# Reading a minibinder interface on a bacterial PIN domain protein

The starting design is a 73-residue minibinder that rests its second helix against a mostly helical patch of its target, a bacterial PIN domain protein predicted to bind nucleic acids.

Target sequence: MTASCFLDTNILIYSVDEKDKVKQRTARDLIATLVQNDDAIISTQTLQEFYNAATKKLIASKKDAGTFVKQFSDIIPVHSNTVNDVLAAIDISEASQLSFWDSLILASAKACGCTTIYSEDLNDG

Starting binder: NRPSIPEMQAQAQARLDRFERLLREYERTGDQGVKRQIESIQRKLHVLEFADPKALTPAQLRRFERLSARFAQ

Computed backbone of the complex, before any changes:
């Protein structure tokens, strides 16, 4: 069970956001490519953040957002966050300038037991 | 460099054929490596549906659902 790339929530949001068809197509193609290569993983945190952002930004109804969550869980391997992930994230957050939520992404990537390199280009905002 | 609808449907057909062969092997052996290969094929079929709603024909979608139900038992 190895994956090299965590997909952030924004990629999932772009993939269903019809306001920008170019970004939508780009995100969908990226997801498909990474899944075809067995390179993609997300976490239960990613799905929770997606549902919240999609419904709060009115990109999708609650019903449609739920359907998308199911689709993503069928497409992309999902790491279920554990207590150990939370504790590791707290340690990372205390040792760095990262938010708890970004630290949890790193903790989840490490917990998957892979040599995944999280793409800093997607998160350096 | 996106595949055409007929190309996606050909990919889906090949993946469904492989799914069925692996499922028969898994039903005989319980091999966990075979199980993981089936799970990978399921994801790759789902991503075709995600990419385009016409990527699977209705008959292919019904076959996918049937094979997936057998696998879940």
């Amino acid at each position: 069970m190895t994956a090299s790339c965590f997909l952030d929530t924004n990629i999932l949001i772009y993939s269903v956001d019809e306001k920008d068809k170019v970004k939508q197509r780009t995100a969908r193609d990226l997801i498909a490519t990474l899944v075809q290569n067995d390179d993609a993983i997300i976490s239960t945190q990613t799905l929770q953040e997606f549902y919240n952002a999609a419904t709060k930004k009115l990109i999708a109804s609650k019903k449609d957002a739920g359907t998308f969550v199911k689709q993503f869980s069928d497409i992309i391997p999902v790491h279920s966050n554990t207590v150990n992930d939370v504790l590791a994230a707290i340690d990372i957050s205390e040792a760095s300038q990262l938010s708890f939520w970004d630290s949890l992404i790193l903790a989840s990537a490490k917990a998957c037991g892979c040599t995944t390199i999280y793409s800093e280009d997607l998160n350096d905002g | 460099n996106r595949p055409s609808i007929p190309e996606m449907q050909a990919q889906a057909q090949a993946r469904l054929d492989r799914f069925e062969r692996l499922l028969r092997e898994y039903e005989r052996t319980g091999d966990q490596g075979v199980k993981r290969q089936i799970e990978s094929i399921q994801r790759k079929l789902h991503v075709l549906e995600f990419a385009d709603p016409k990527a699977l024909t209705p008959a292919q979608l019904r076959r996918f659902e049937r094979l997936s139900a057998r696998f879940a038992q």

Along that helix, Arg43, His46, Val47 and Phe50 supply packing, while Lys44 pairs with the target's Asp38. From the binder's first helix, Arg15 reaches over to target Gln36. All structures and outcomes here are computed predictions, so real binding may differ.

Each variant is built on and compared with the reference, the best design so far, beginning with the starting binder.

## 1. R43Y and K44M

Binder Arg43 lies against target Ile75, Ile76 and Pro77. Lys44 forms a salt bridge with target Asp38 and leans on Gln36, hydrogen bonding to its backbone. In the model, do R43Y and K44M together tighten or loosen the complex?

They loosen it greatly, leaving no reliable placement for the binder. Losing the salt bridge is a plausible cause, but this variant cannot separate the two substitutions.

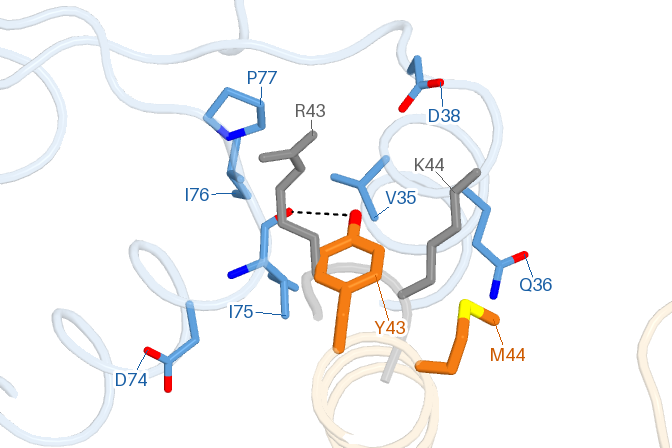
R43Y and K44M near target Gln36, Asp38, Ile75 and Pro77, with old side chains in gray, new ones in orange and target residues in blue. In every panel, a dashed line is a polar contact in that particular model; the description keeps to bonds found in a majority of the models.

## 2. K44Y

Here only Lys44, the binder's link to target Gln36 and Asp38, changes. Does K44Y strengthen or weaken the predicted complex?

It weakens it severely, and the binder's position becomes uncertain. Tyrosine can hydrogen bond but has no positive charge, which suggests that the acidic Asp38 favors a basic partner.

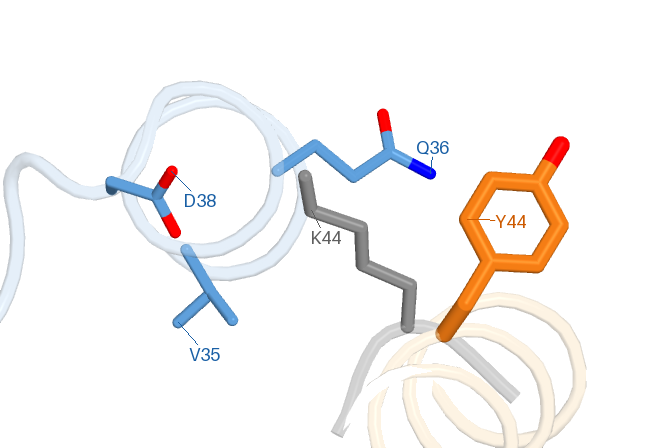
K44Y beside target Val35, Gln36 and Asp38.

## 3. F50S

Binder Phe50 nestles among target Arg28, Ile31, Phe72 and Ile75, and its backbone hydrogen bonds to Arg28. Is F50S predicted to help, hurt or be neutral?

It hurts badly, and no convincing bound arrangement emerges. Serine is small and polar, so it probably leaves bare the greasy surface that the ring covers.

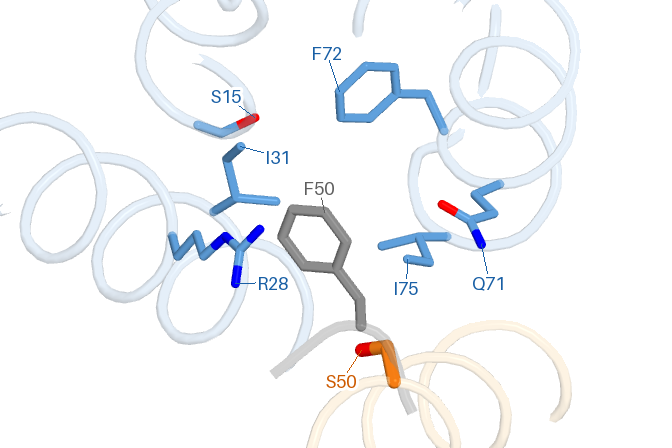
F50S among target Arg28, Ile31, Phe72 and Ile75.

## 4. R36T

Consider R36T, which replaces an arginine on the binder's second helix that has no consistent contact with the target. Does it raise, lower or preserve predicted binding?

It roughly preserves it, and the reference stays the same. Thr36 does not engage the target either, which may be why the loss of length and charge matters little.

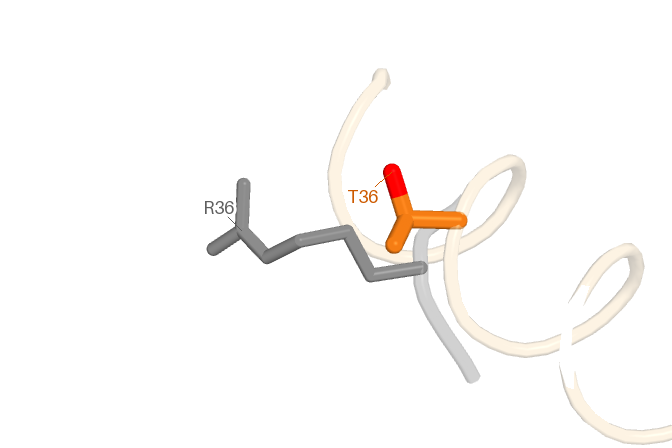
R36T, with no target residue near enough to show.

## 5. R15F and F50I

Binder Arg15 hydrogen bonds to target Gln36, while Phe50 covers the target's patch around Phe72. With R15F and F50I, does the variant gain or lose predicted affinity?

It loses a great deal, and the model cannot settle on a complex. A phenylalanine side chain cannot make arginine's hydrogen bond, and isoleucine lacks a broad, flat ring. Either change, or both, could be responsible.

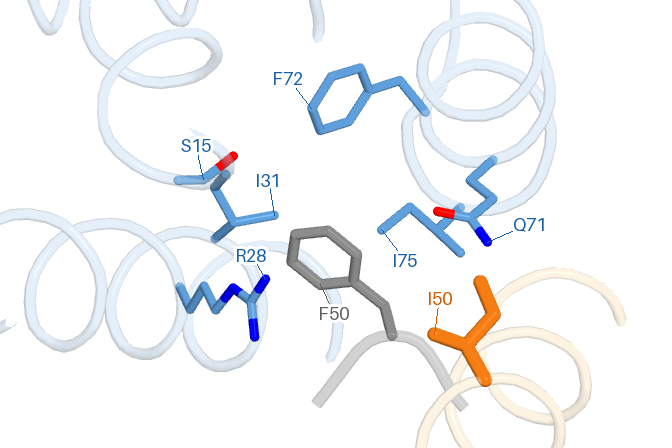
F50I facing target Arg28, Ile31, Phe72 and Ile75.

## 6. F50R

F50R puts arginine where the binder's ring meets target Arg28, Ile31, Phe72 and Ile75. Does it strengthen the binder's hold?

No, predicted binding gets far weaker, with no dependable pose. Arginine is large, so bulk alone seems insufficient. Its charge is probably unwelcome among nonpolar side chains and next to the target's own arginine.

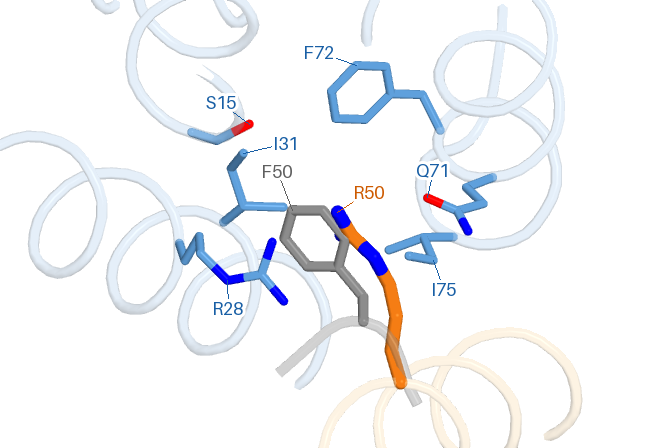
F50R next to target Arg28, Ile31 and Phe72.

## 7. V47R and F50H

Binder Val47 sits against target Ala32, Val35 and Ile75, one helical turn from where Phe50 meets target Phe72. In the model, do V47R and F50H tighten or loosen the complex?

They loosen it sharply, and the docking becomes unreliable. Both bring polar groups into a largely nonpolar region, and arginine may also crowd it, though their separate effects are unknown.

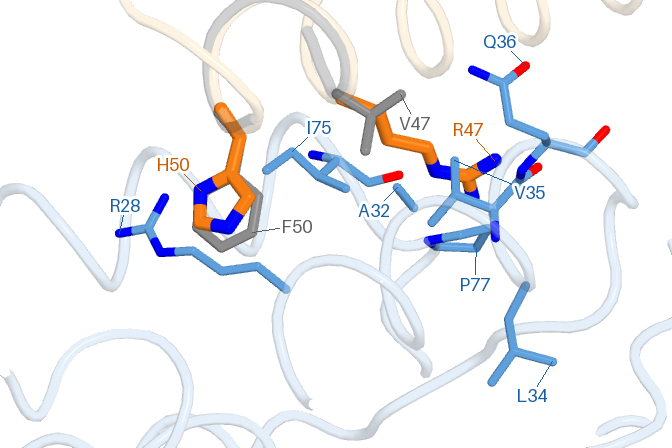
V47R and F50H laid onto the reference pose, near target Arg28, Ala32, Val35 and Ile75.

## 8. R43Y

R43Y now appears alone, changing the binder residue that runs along target Ile75, Ile76 and Pro77. Does it strengthen or weaken the modelled complex?

It weakens it greatly, and the binder has no clear seat even with Lys44 intact. Arginine's flexible chain may follow this surface in a way that a rigid ring cannot.

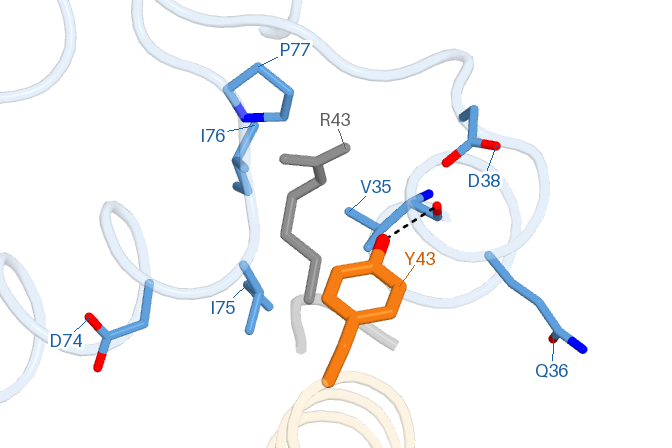
R43Y alongside target Ile75, Ile76 and Pro77.

## 9. F50A

F50A removes the binder's ring from between target Arg28, Ile31, Phe72 and Ile75, leaving a methyl group. Does that help, hurt or make no difference?

It hurts predicted binding heavily, and no trustworthy pose remains. Alanine adds no polar group and suits helices, so the likeliest cause is the missing ring itself.

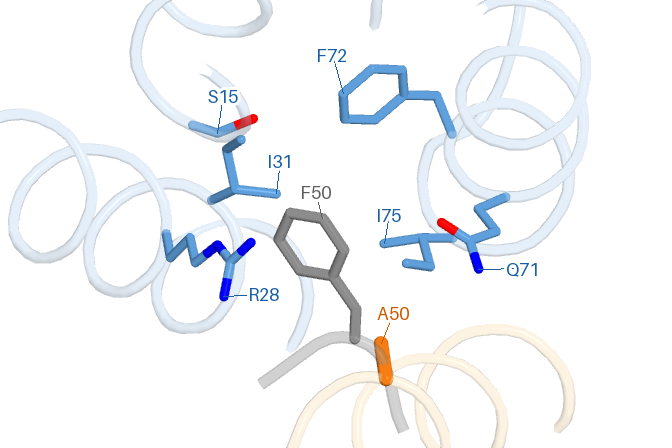
F50A opposite target Ile31, Phe72 and Ile75.

## 10. S40L and K44L

Binder Ser40 only grazes target Asp38, whereas Lys44 forms the salt bridge to it. Do S40L and K44L together raise, lower or preserve computed binding?

They lower it steeply, leaving the interface unresolved. Leucines offer a carboxylate neither charge nor hydrogen bonds. That reading fits K44Y, although S40L may share the blame.

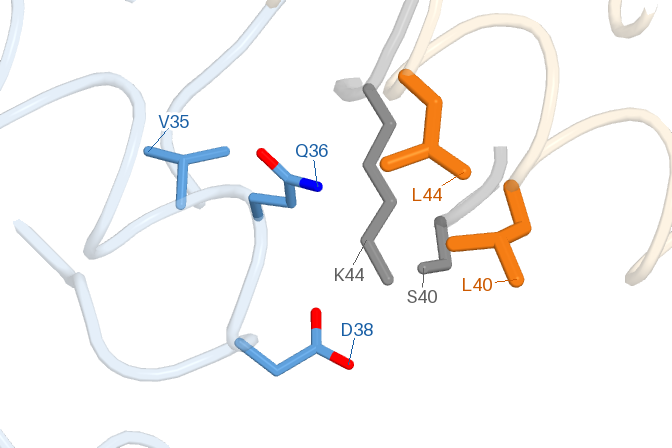
S40L and K44L near target Val35, Gln36 and Asp38.

## 11. S40G and F50N

S40G changes the binder serine at the fringe of target Asp38, and F50N replaces the ring resting on target Phe72 and its neighbors. Is the variant expected to gain or lose affinity?

It loses much of its predicted affinity and cannot be placed with confidence. Asparagine is probably a poor stand-in for the ring, and glycine may also destabilize the helix.

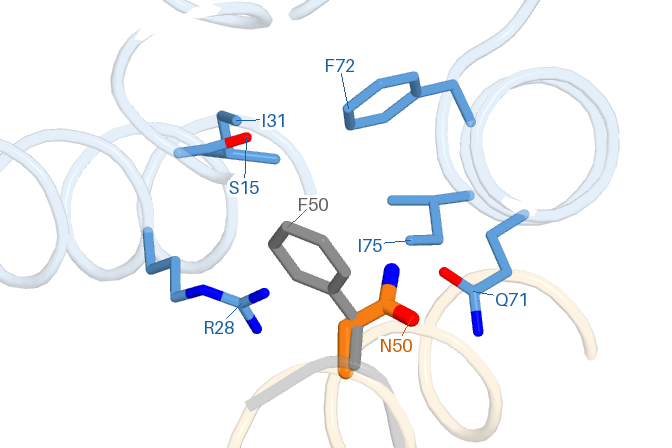
F50N laid onto the reference pose, among target Arg28, Ile31, Phe72 and Ile75.

## 12. V47A

V47A shortens the binder side chain that touches target Ala32, Val35 and Ile75. Does it strengthen the binder's hold?

Yes, it strengthens predicted binding, and this variant becomes the reference. Ala47 keeps target Ala32 and Val35 but lets go of Ile75. Binder Phe50 now also reaches target Ser15, and Lys44 trades its hydrogen bond to the backbone of target Gln36 for one from its own backbone to that residue. Alanine may let the helix settle more comfortably, and it also favors helical structure more than valine does.

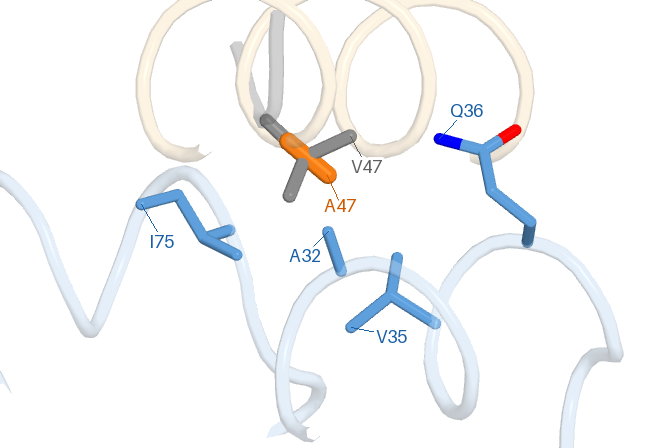
V47A facing target Ala32, Val35, Gln36 and Ile75.

## 13. R15S and A51V

In the starting design, binder Arg15 hydrogen bonds to target Gln36, and Ala51 skims target Arg25, Asp29 and Ala32. Added to the new reference, do R15S and A51V tighten or loosen the modelled complex?

They tighten it, and both are carried forward. Ser15 of the binder makes no lasting contact, while Val51 lightly brushes target Arg28, Asp29 and Ala32. Valine might fill the rim a little better, but the contacts offer no clear explanation, and neither substitution can be credited alone.

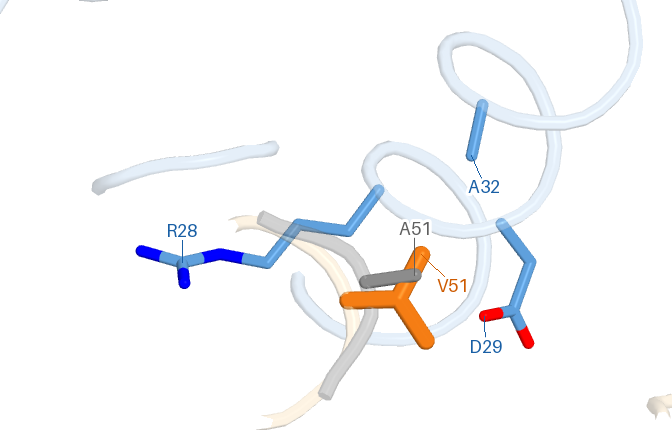
A51V beside target Arg28, Asp29 and Ala32.

## 14. E49L

Glu49, on the binder's second helix, has no regular partner on the target. Does E49L strengthen or weaken the predicted complex?

It strengthens it, and E49L joins the reference. Leu49 has no steady partner either, so contacts do not explain the gain. An indirect effect on the helix carrying Phe50 is possible.

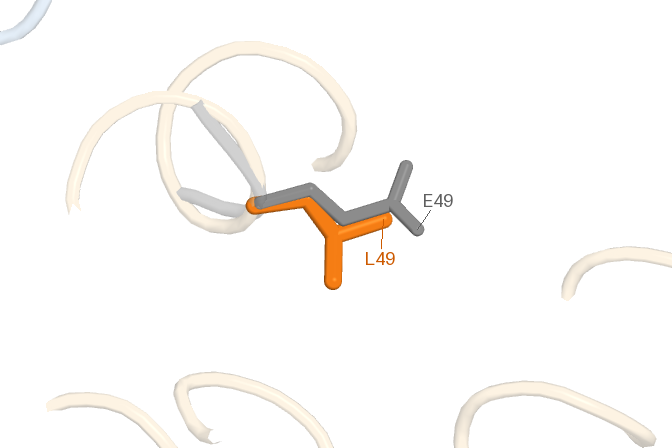
E49L, with no target residue close enough to draw.

## 15. F50S

In the current reference, binder Phe50 presses against target Ser15, Arg28, Phe72 and Ile75. In this setting, does F50S help, hurt or prove neutral?

It hurts predicted binding severely, again leaving no credible pose. The accumulated substitutions apparently cannot make up for the ring.

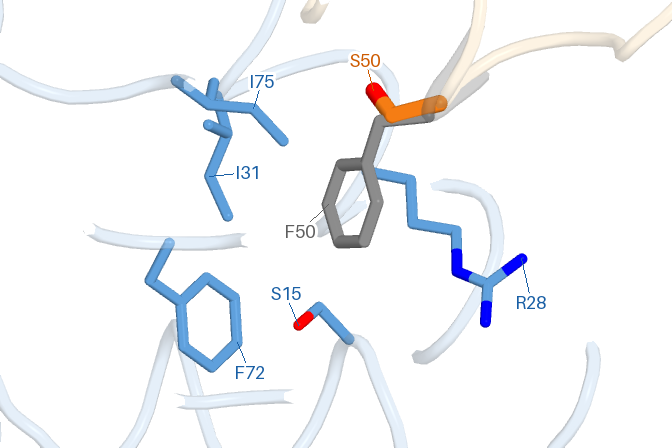
F50S among target Ser15, Arg28, Phe72 and Ile75.

## 16. R2H and A47I

Arg2, in a binder loop, lies against the like-charged target Arg25 and forms a salt bridge with target Asp29. Binder Ala47 meets target Ala32 and Val35. Do R2H and A47I raise, lower or preserve modelled binding?

They lower it greatly, and neither is kept. His2 has no stable contact, while Ile47 touches target Val35, Gln36 and Ile75 but not Ala32. Binder Phe50 picks up target Ile31 and Ala32, yet target Gln36 loses its hydrogen bonds with binder Gln11 and the Lys44 backbone, along with its packing against Lys44. Isoleucine may wedge the helix out of position, though the lost salt bridge could matter too.

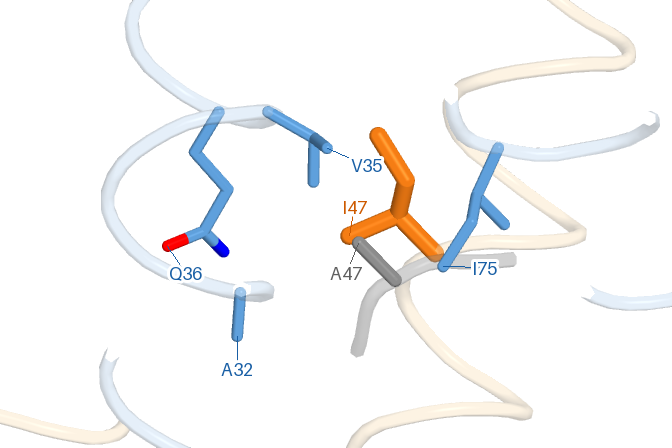
A47I against target Ala32, Val35, Gln36 and Ile75.

## What this target wants from a binder

The best design carries V47A, R15S, A51V and E49L. It is predicted to bind far better than the start, with a confidently modelled interface.

Final binder: NRPSIPEMQAQAQASLDRFERLLREYERTGDQGVKRQIESIQRKLHALLFVDPKALTPAQLRRFERLSARFAQ

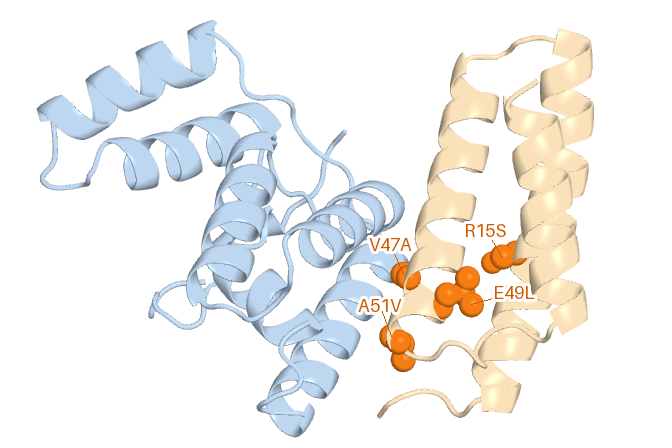
The whole final complex, with the target in pale blue, the binder in pale orange and side chains that differ from the start as orange spheres.

The predictions favor a helix anchored by phenylalanine at position 50, against target Ser15, Arg28, Phe72 and Ile75. Every variant that replaces it fares far worse. One turn away, position 47 appears to want a small side chain facing target Ala32 and Val35, with alanine preferred to valine.

They also favor long, flexible, basic residues at 43 and 44: arginine along target Ile75 and Pro77, and lysine engaging target Gln36 and Asp38. Around this core, binder Arg2 pairs with target Asp29, Gln11 and Ser40 hydrogen bond to target Gln36 and Asp38 respectively, and His46 rests on target Asp74 and Ile75.

In the model, the changes to avoid are losing the ring at 50, putting tyrosine at 43, removing the charge at 44 and, probably, adding bulk at 47. Positions with little direct contact still deserve attention, since the predictions favor Leu49 and the combination of Ser15 and Val51 in the binder.